# Interface edits in a minibinder against a GntR family regulator

The target was a GntR family transcriptional regulator from Paenibacillaceae.

Target sequence: MREGTFSSRKGGGGDMQEELFARIRADDLAEKAYGRLKRAITMNAIQPGERIDMNALLERWGVSRTPLKDAVARLEAEGLVTVKPKVGTFATPITRQDMLELIRLRLLLEGGSCKEIAAHATEAHRKALRALLERLDEEMAKGADAFDFMRFNELDAAFHQTLVDAAGSRKLSEVYRSLNFHAQSARYNYDRFEERRALTKRDHYEMAEALERRDAERLEAVVRRHIASGKDRLLSEGE

Starting binder sequence: SARRRVRRLVAEKPGISERFGEFLLVVAMDDGLSDDEAVDAVREILRNADPSRSRAELLYETYDEFRELARR

Modelled complex:
């Protein structure tokens, strides 16, 4: 017993527990750094094109270099951060032209896939869409003080990704996901997102209904109208 | 409400937007603080803010305040 305890102490006792706690804390800090940075970028606490002070993150956030680099790499893969070697790390700039191009790509990929979506959607896809609608409704039912914009935006992105995934093409799904449209549109025009939520809900329910009926023409009409309506609100000249 | 209380705090602080105050509040709640604790954390961050500093500097200070509150 005590020799096993001594071996555990030397090989695993105190050192093992400390190492395990250190790994748990590092994973927690990396995930918190990622989440906090993502919120900062999508809520415009860090503006598009603004430099991110990496040294301040190391010092003030108490995050070591490895988990911070991991968080930044995830954000770069999502199109929210741009690392320019020897220059700096930036919240990726986003222009009106960038949004017009993303909207056009969304029309081609999501709008252009509705025939395949209607034909290939499984019951699992339809069930997932219904579950996402319920979660979107729950978030929208919260008062303005409890509403979590980032969670709503992630659910909205998941709804449209699930819809596209139902076309049954892995490459289509990968390309569509790479647009990261919902994060880009949110940070481009954050202040006007409130007005669009009711119209988004109506359109989402019509899409789910069209898919339940495997009505490709109805699905495409709703999808195209949804994207066109979103474009008008997102790029309003009255701004 | 917590959001309304933060709006009042931000209104008293020149150079800080309502949106940045909302960001601070949401981050505090993500870290597990209650509404009252989150508002208190935001108040402390804003009290220590130097108006000549960028919003990025305030962002970077939020984690220190969470760590101090979590040690209670």
């Amino acid at each position: 017993m005590r020799e096993g305890t001594f071996s555990s102490r030397k090989g695993g006792g105190g050192d093992m527990q400390e190492e395990l706690f250190a790994r748990i804390r590092a994973d927690d800090l990396a995930e918190k750094a990622y989440g906090r940075l993502k919120r900062a970028i999508t809520m415009n606490a860090i503006q598009p094109g603004e430099r991110i002070d990496m040294n301040a993150l190391l010092e003030r956030w108490g995050v070591s270099r490895t988990p911070l680099k991991d968080a930044v790499a995830r954000l770069e893969a999502e199109g929210l951060v741009t690392v320019k070697p020897k220059v700096g790390t930036f919240a990726t700039p986003i222009t009106r032209q960038d949004m017009l191009e993303l909207i056009r790509l969304r029309l081609l990929l999501e709008g252009g896939s509705c025939k395949e979506i209607a034909a290939h959607a499984t019951e699992a896809h339809r069930k997932a869409l219904r579950a996402l609608l319920e979660r979107l409704d729950e978030e929208m039912a919260k008062g303005a003080d409890a509403f979590d914009f980032m969670r709503f935006n992630e659910l909205d992105a998941a709804f449209h990704q699930t819809l596209v995934d139902a076309a049954g093409s892995r490459k289509l799904s990968e390309v569509y996901r790479s647009l990261n449209f919902h994060a880009q549109s949110a940070r481009y025009n954050y202040d006007r997102f409130e007005e669009r939520r009711a119209l988004t809900k109506r359109d989402h329910y019509e899409m789910a209904e069209a898919l339940e009926r495997r009505d490709a023409e109805r699905l495409e009409a709703v999808v195209r109208r949804h994207i066109a309506s979103g474009k008008d609100r997102l790029l309003s000249e009255g701004e | 409400s917590a959001r309304r209380r933060v709006r009042r705090l931000v209104a008293e602080k020149p150079g800080i937007s309502e949106r940045f105050g909302e960001f601070l509040l949401v981050v505090a709640m993500d870290d597990g603080l209650s509404d009252d604790e989150a508002v208190d954390a935001v108040r402390e961050i804003l009290r220590n803010a130097d108006p000549s500093r960028s919003r990025a500097e305030l962002l970077y200070e939020t984690y220190d305040e969470f760590r101090e509150l979590a040690r209670r």

All structures and binding outcomes described here were predicted by computation, and none was measured experimentally.

## S1->V, R55->T and R67->N

Combining S1->V, R55->T and R67->N left the modelled likelihood of binding about unchanged. In binder helix 4, T55 exchanged the arginine's salt bridge to target E50 for packing against target A45, while binder positions 1 and 67 stayed peripheral. The pose shifted, and helix 2 lost some packing. The starting design remained the current lead.

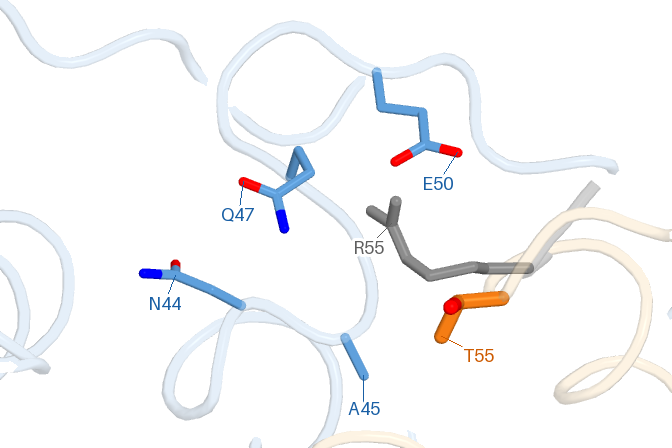
The R55->T edit, with the old side chain in gray, the new one in orange and target residues, including A45 and E50, in blue. These views use one predicted model apiece and draw its polar contacts as dashes; the text goes by what most predictions agree on, which may be fewer bonds.

## S1->N, R19->K and Y60->K

The mutant carrying S1->N, R19->K and Y60->K was less likely to bind, by the model, and could not be placed reliably. Binder R19 had paired with target D191, and binder Y60 had lain against target D53, A56, L57 and R60. Lysine may have replaced either poorly, but the effects could not be separated.

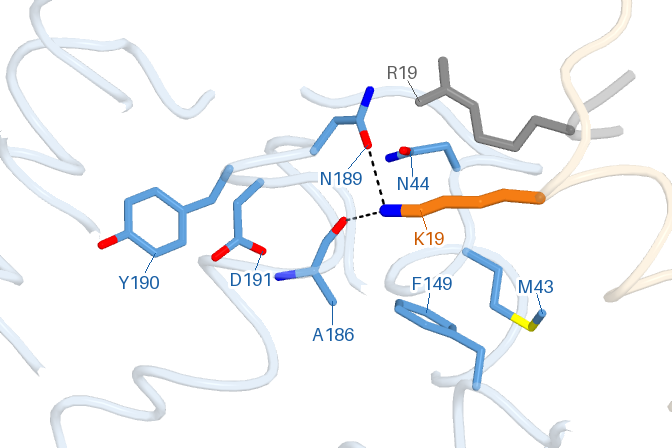
R19->K near target M43, N44, Y190 and D191.

## E22->D

On its own, E22->D made predicted binding neither more nor less likely. The shorter acid in binder helix 2 gave up a hydrogen bond to target Y190, while binder R3 gained a salt bridge to target E194. The lost bond was perhaps minor, or compensated.

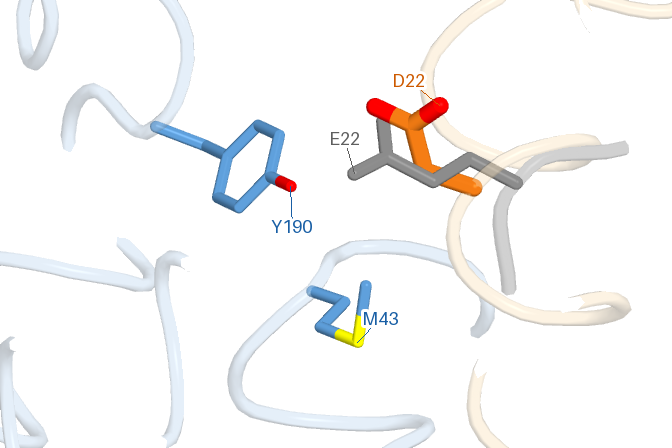
E22->D beside target M43 and Y190.

## F20->L, Y60->L and E61->K

With F20->L, Y60->L and E61->K, the model judged binding less likely and found no dependable pose. The edits removed aromatic rings that had rested on target A45 and around target L57. They also reversed the charge that had paired with target R60. Any of these changes could have contributed.

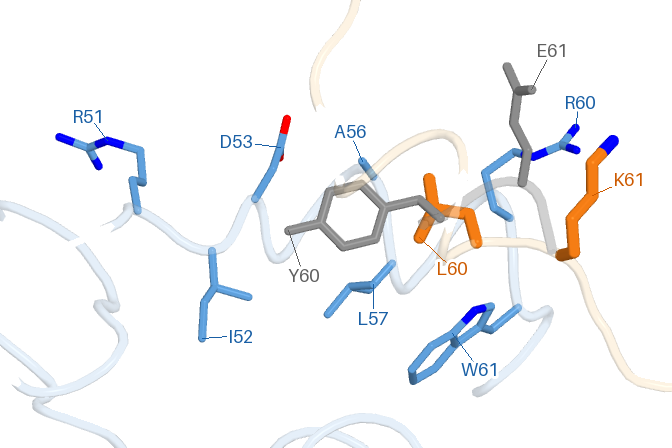
Y60->L and E61->K with target D53, L57, R60 and W61.

## R55->S, Y60->I and D64->E

Together, R55->S, Y60->I and D64->E made the design more likely to bind, by the model. In a shifted pose, binder I60 lost the tyrosine's hydrogen bond to target D53 but nestled against target A56, L57, R60 and W61, with a backbone hydrogen bond to the tryptophan. A branched hydrocarbon plausibly suited this largely nonpolar patch. Binder S55 and A56 formed backbone hydrogen bonds to target E50, while the salt bridges from binder positions 55 and 64 disappeared. This mutant became the current lead.

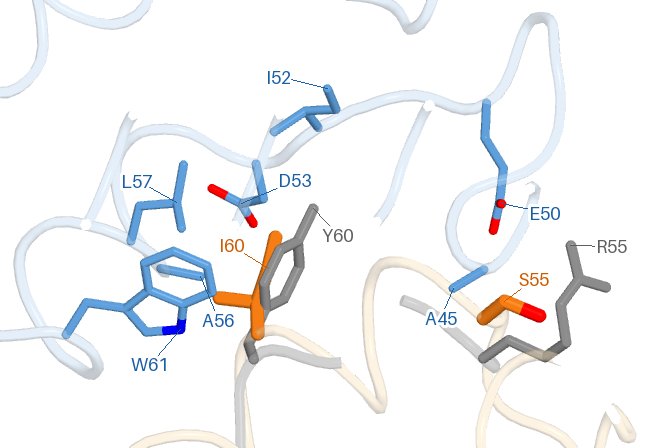
Y60->I and R55->S among target E50, A56, L57 and W61.

## S17->L and V26->I

S17->L and V26->I lowered the predicted likelihood of binding. Binder loop residue L17 gained packing against target Q47, and I26 in helix 2 reached target M43 as well as R39. However, binder I60 no longer packed against target W61, a loss that may have outweighed these additions.

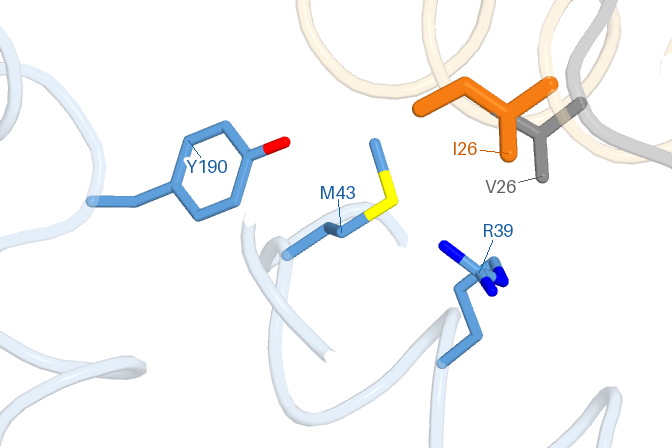
V26->I near target R39, M43 and Y190.

## F23->I, V26->D and E61->Q

Binding became far less likely in the model after F23->I, V26->D and E61->Q, and no reliable complex emerged. Binder F23, in helix 2, had sat among target R39, A40, M43 and A45. Removing its ring while adding a charge nearby probably disrupted this packing, although the edit at position 61 could also have mattered.

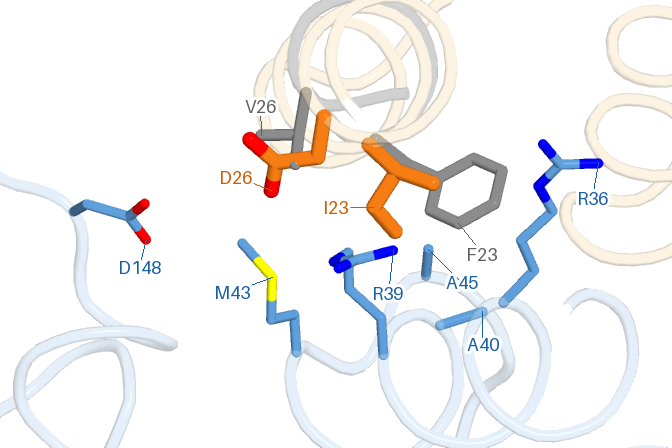
F23->I and V26->D with target R39, A40, M43 and A45.

## F23->D

F23->D alone made the design far less likely to bind, according to the model, which again found no trustworthy pose. This isolated position 23 as important. A short, charged aspartate presumably could not cover the nonpolar surface around target A40 and A45 and would be costly to bury there.

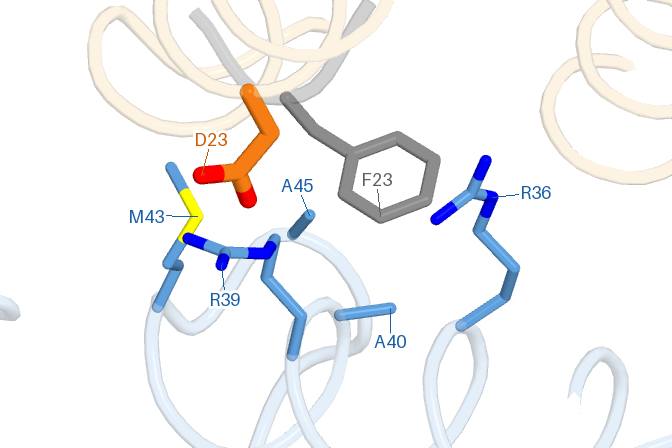
F23->D laid onto the earlier design's pose, beside target R39, A40, M43 and A45.

## L59->V

The single edit L59->V raised the modelled likelihood of binding. In binder helix 4, leucine had leaned on target W61, whereas valine contacted target A40, A45 and I46. The shorter, beta-branched side chain apparently fitted this hydrophobic surface better. Although binder R4 lost a salt bridge to target D145, the mutant became the current lead.

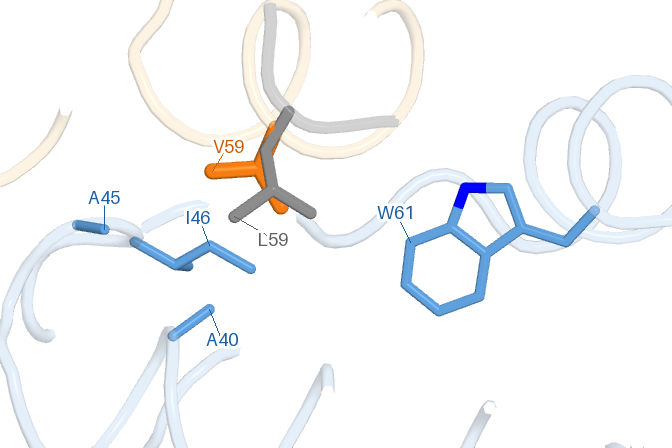
L59->V among target A40, A45, I46 and W61.

## S55->N, I60->M and F66->Q

The model rated the mutant with S55->N, I60->M and F66->Q far less likely to bind. Both edited interface positions kept their backbone hydrogen bonds, and binder M60 traded contact with target R60 for target I52. These modest changes did not explain so large a drop. Binder F66 had no persistent target contact, so its replacement may instead have disturbed the binder's own fold.

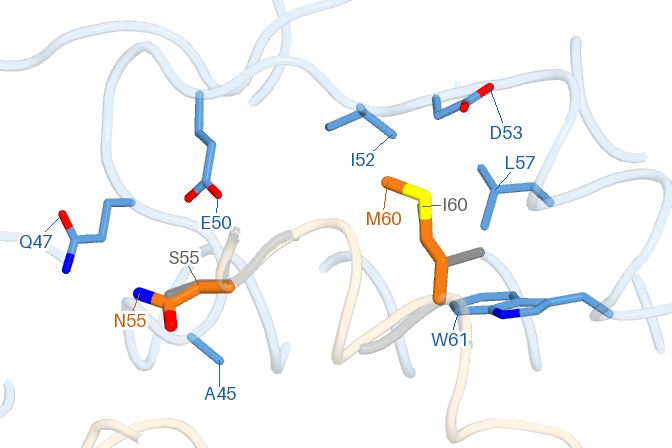
I60->M and S55->N with target E50, I52, L57 and W61.

## E22->Q, E61->R and R67->D

After E22->Q, E61->R and R67->D, the design was predicted to be more likely to bind and became the current lead. In binder helix 4, D67 formed salt bridges with target K32 and R36, where arginine had made no lasting contact, and binder E64 paired with target R60. These attractions may have offset two apparent costs: binder Q22 lost the hydrogen bond to target Y190, and binder R61 lay near the similarly charged target R60.

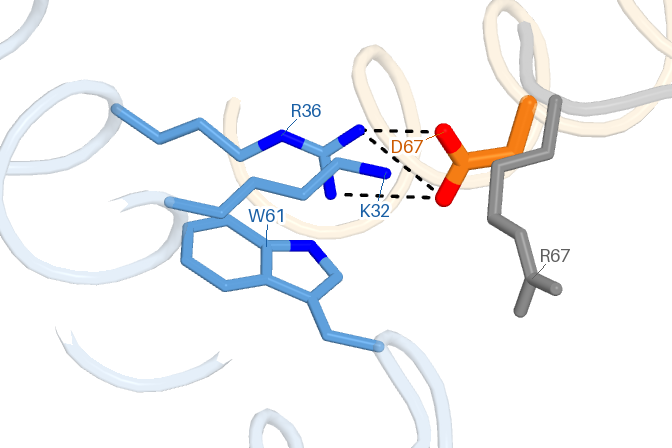
R67->D near target K32, R36 and W61.

## Q22->D and V26->S

Pairing Q22->D with V26->S made binding more likely, by the model. Binder D22 packed against and hydrogen-bonded to target Y190, whereas glutamine had only grazed target M43. Binder S26 kept the valine's contact with M43 and replaced its packing against target R39 with a hydrogen bond. Short polar groups seemed to suit these polar partners, though neither edit was tested alone in this background. Both were carried forward.

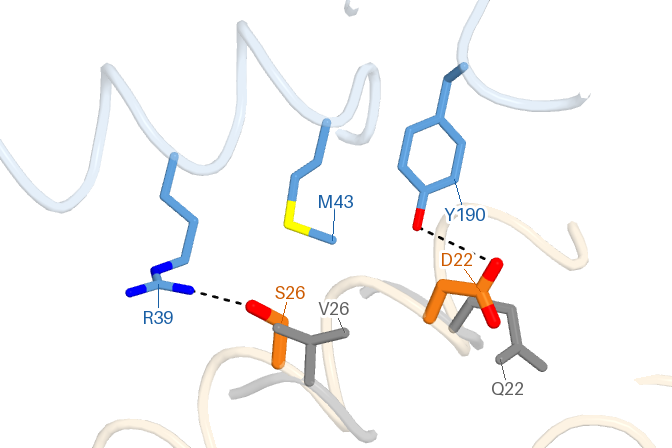
V26->S and Q22->D beside target R39, M43 and Y190.

## D22->Y and R61->M

D22->Y and R61->M gave a mutant about as likely to bind, in the model, as the current lead, which was retained. Binder Y22 lost the hydrogen bond to target Y190 and merely brushed it. Binder M61 still lay against target R60, without the charge repulsion. The effects may have cancelled, or both may have been small.

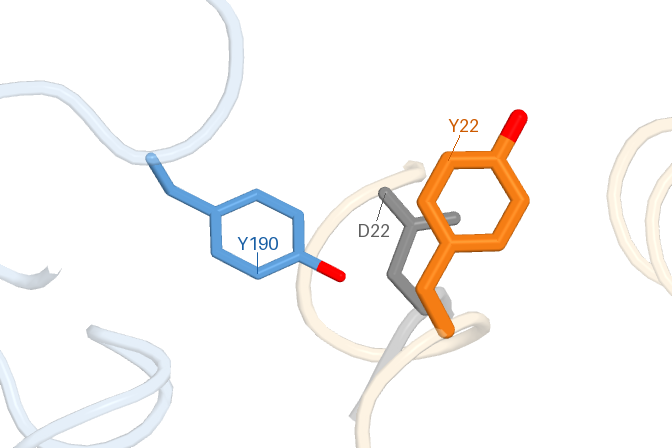
D22->Y next to target Y190.

## F23->E

With F23->E, predicted binding was far less likely. The glutamate formed a salt bridge to target R39 but abandoned target A40 and A45. Binder D22 also lost its hold on target Y190, and binder S26 its packing against target M43. Charge pairing evidently could not substitute for the ring's nonpolar packing.

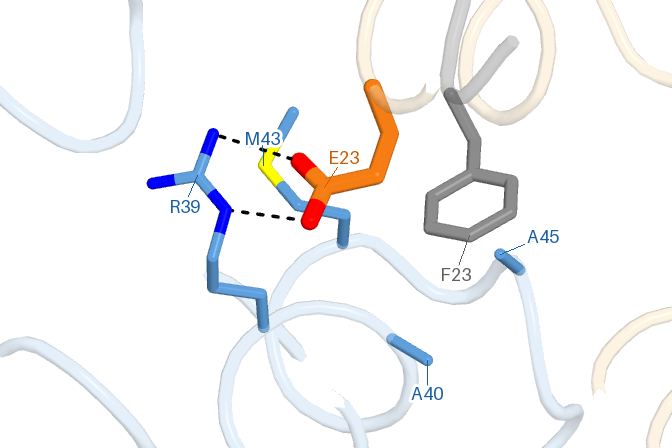
F23->E among target R39, A40, M43 and A45.

## F23->D, Y63->F and A70->G

The combination of F23->D, Y63->F and A70->G was far less likely to bind, by the model, and yielded no credible pose. F23->D had already been damaging alone and probably sufficed here. That left the other edits unresolved, including the change to binder Y63, which had hydrogen-bonded to the backbone of target R36.

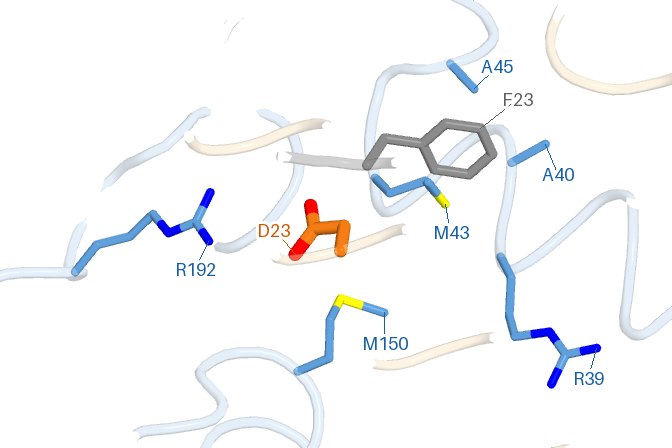
F23->D with target R39, A40, M43 and A45.

## S1->T, D35->N and I60->H

Introducing S1->T, D35->N and I60->H reduced the computed likelihood of binding. Binder T1 stayed against target D145, and N35 in helix 3 replaced a like-charge approach to that residue with a hydrogen bond. Binder H60, however, kept its backbone hydrogen bond but packed only against target L57, and binder D22 and S55 lost their hydrogen bonds. The more polar histidine may have fitted the patch poorly.

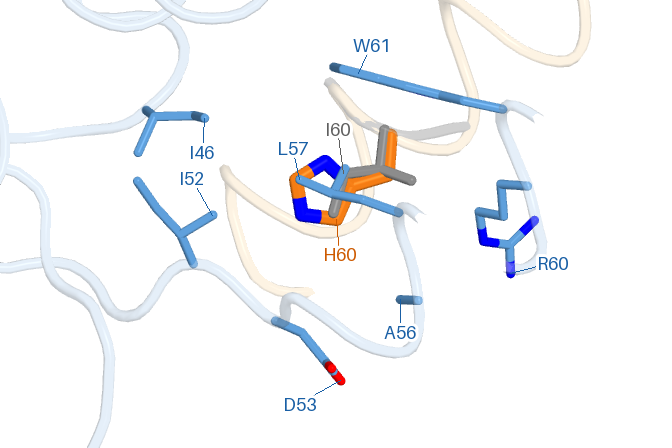
I60->H near target A56, L57, R60 and W61.

## S55->W

S55->W made no appreciable difference to the predicted likelihood of binding and was not kept. The serine had hydrogen-bonded to target Q47 and E50; tryptophan instead rested against Q47 and made a backbone hydrogen bond to E50. This position appeared to tolerate very different sizes.

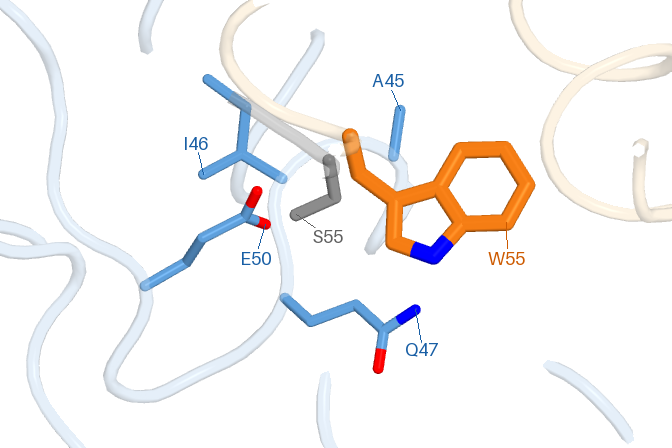
S55->W beside target Q47 and E50.

## The final design and the target's preferences

The best design was the lead established by Q22->D and V26->S. Relative to the start it carried E22->D, V26->S, R55->S, L59->V, Y60->I, E61->R, D64->E and R67->D. By the model it was far more likely to bind, with a confidently predicted interface.

Final binder sequence: SARRRVRRLVAEKPGISERFGDFLLSVAMDDGLSDDEAVDAVREILRNADPSRSSAELVIRTYEEFDELARR

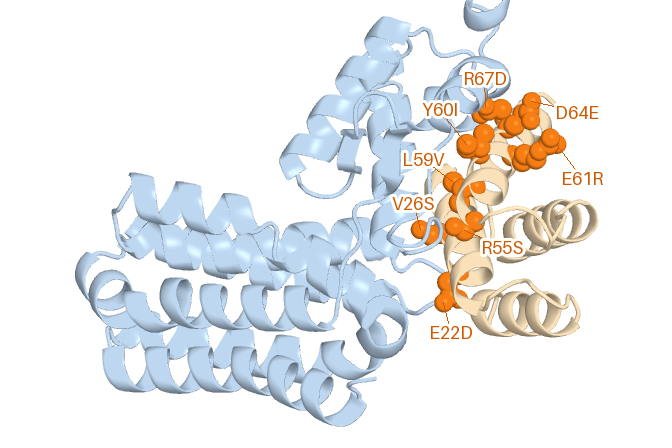
The final complex, with the target in pale blue, the binder in pale orange and side chains that differ from the start as orange spheres.

The predictions favored a hydrophobic center on binder helices 2 and 4: phenylalanine at 23 against target R39, A40 and A45, valine at 59 against target A40, A45 and I46, and isoleucine at 60 against target A56, L57, R60 and W61. Single edits supported the first two choices, whereas position 60 was only ever changed alongside others. Binder Y63 extended this surface to target R36 and W61.

Around that center, the favored designs placed acids at binder positions 30, 64 and 67, facing target R39, R60 and R36 respectively, and short hydrogen-bonding residues at 22 and 26. Positions 22 and 55 tolerated variation. The predictions argued most strongly against an acid at 23, even one forming a salt bridge, and more tentatively against polar or charged residues at 60.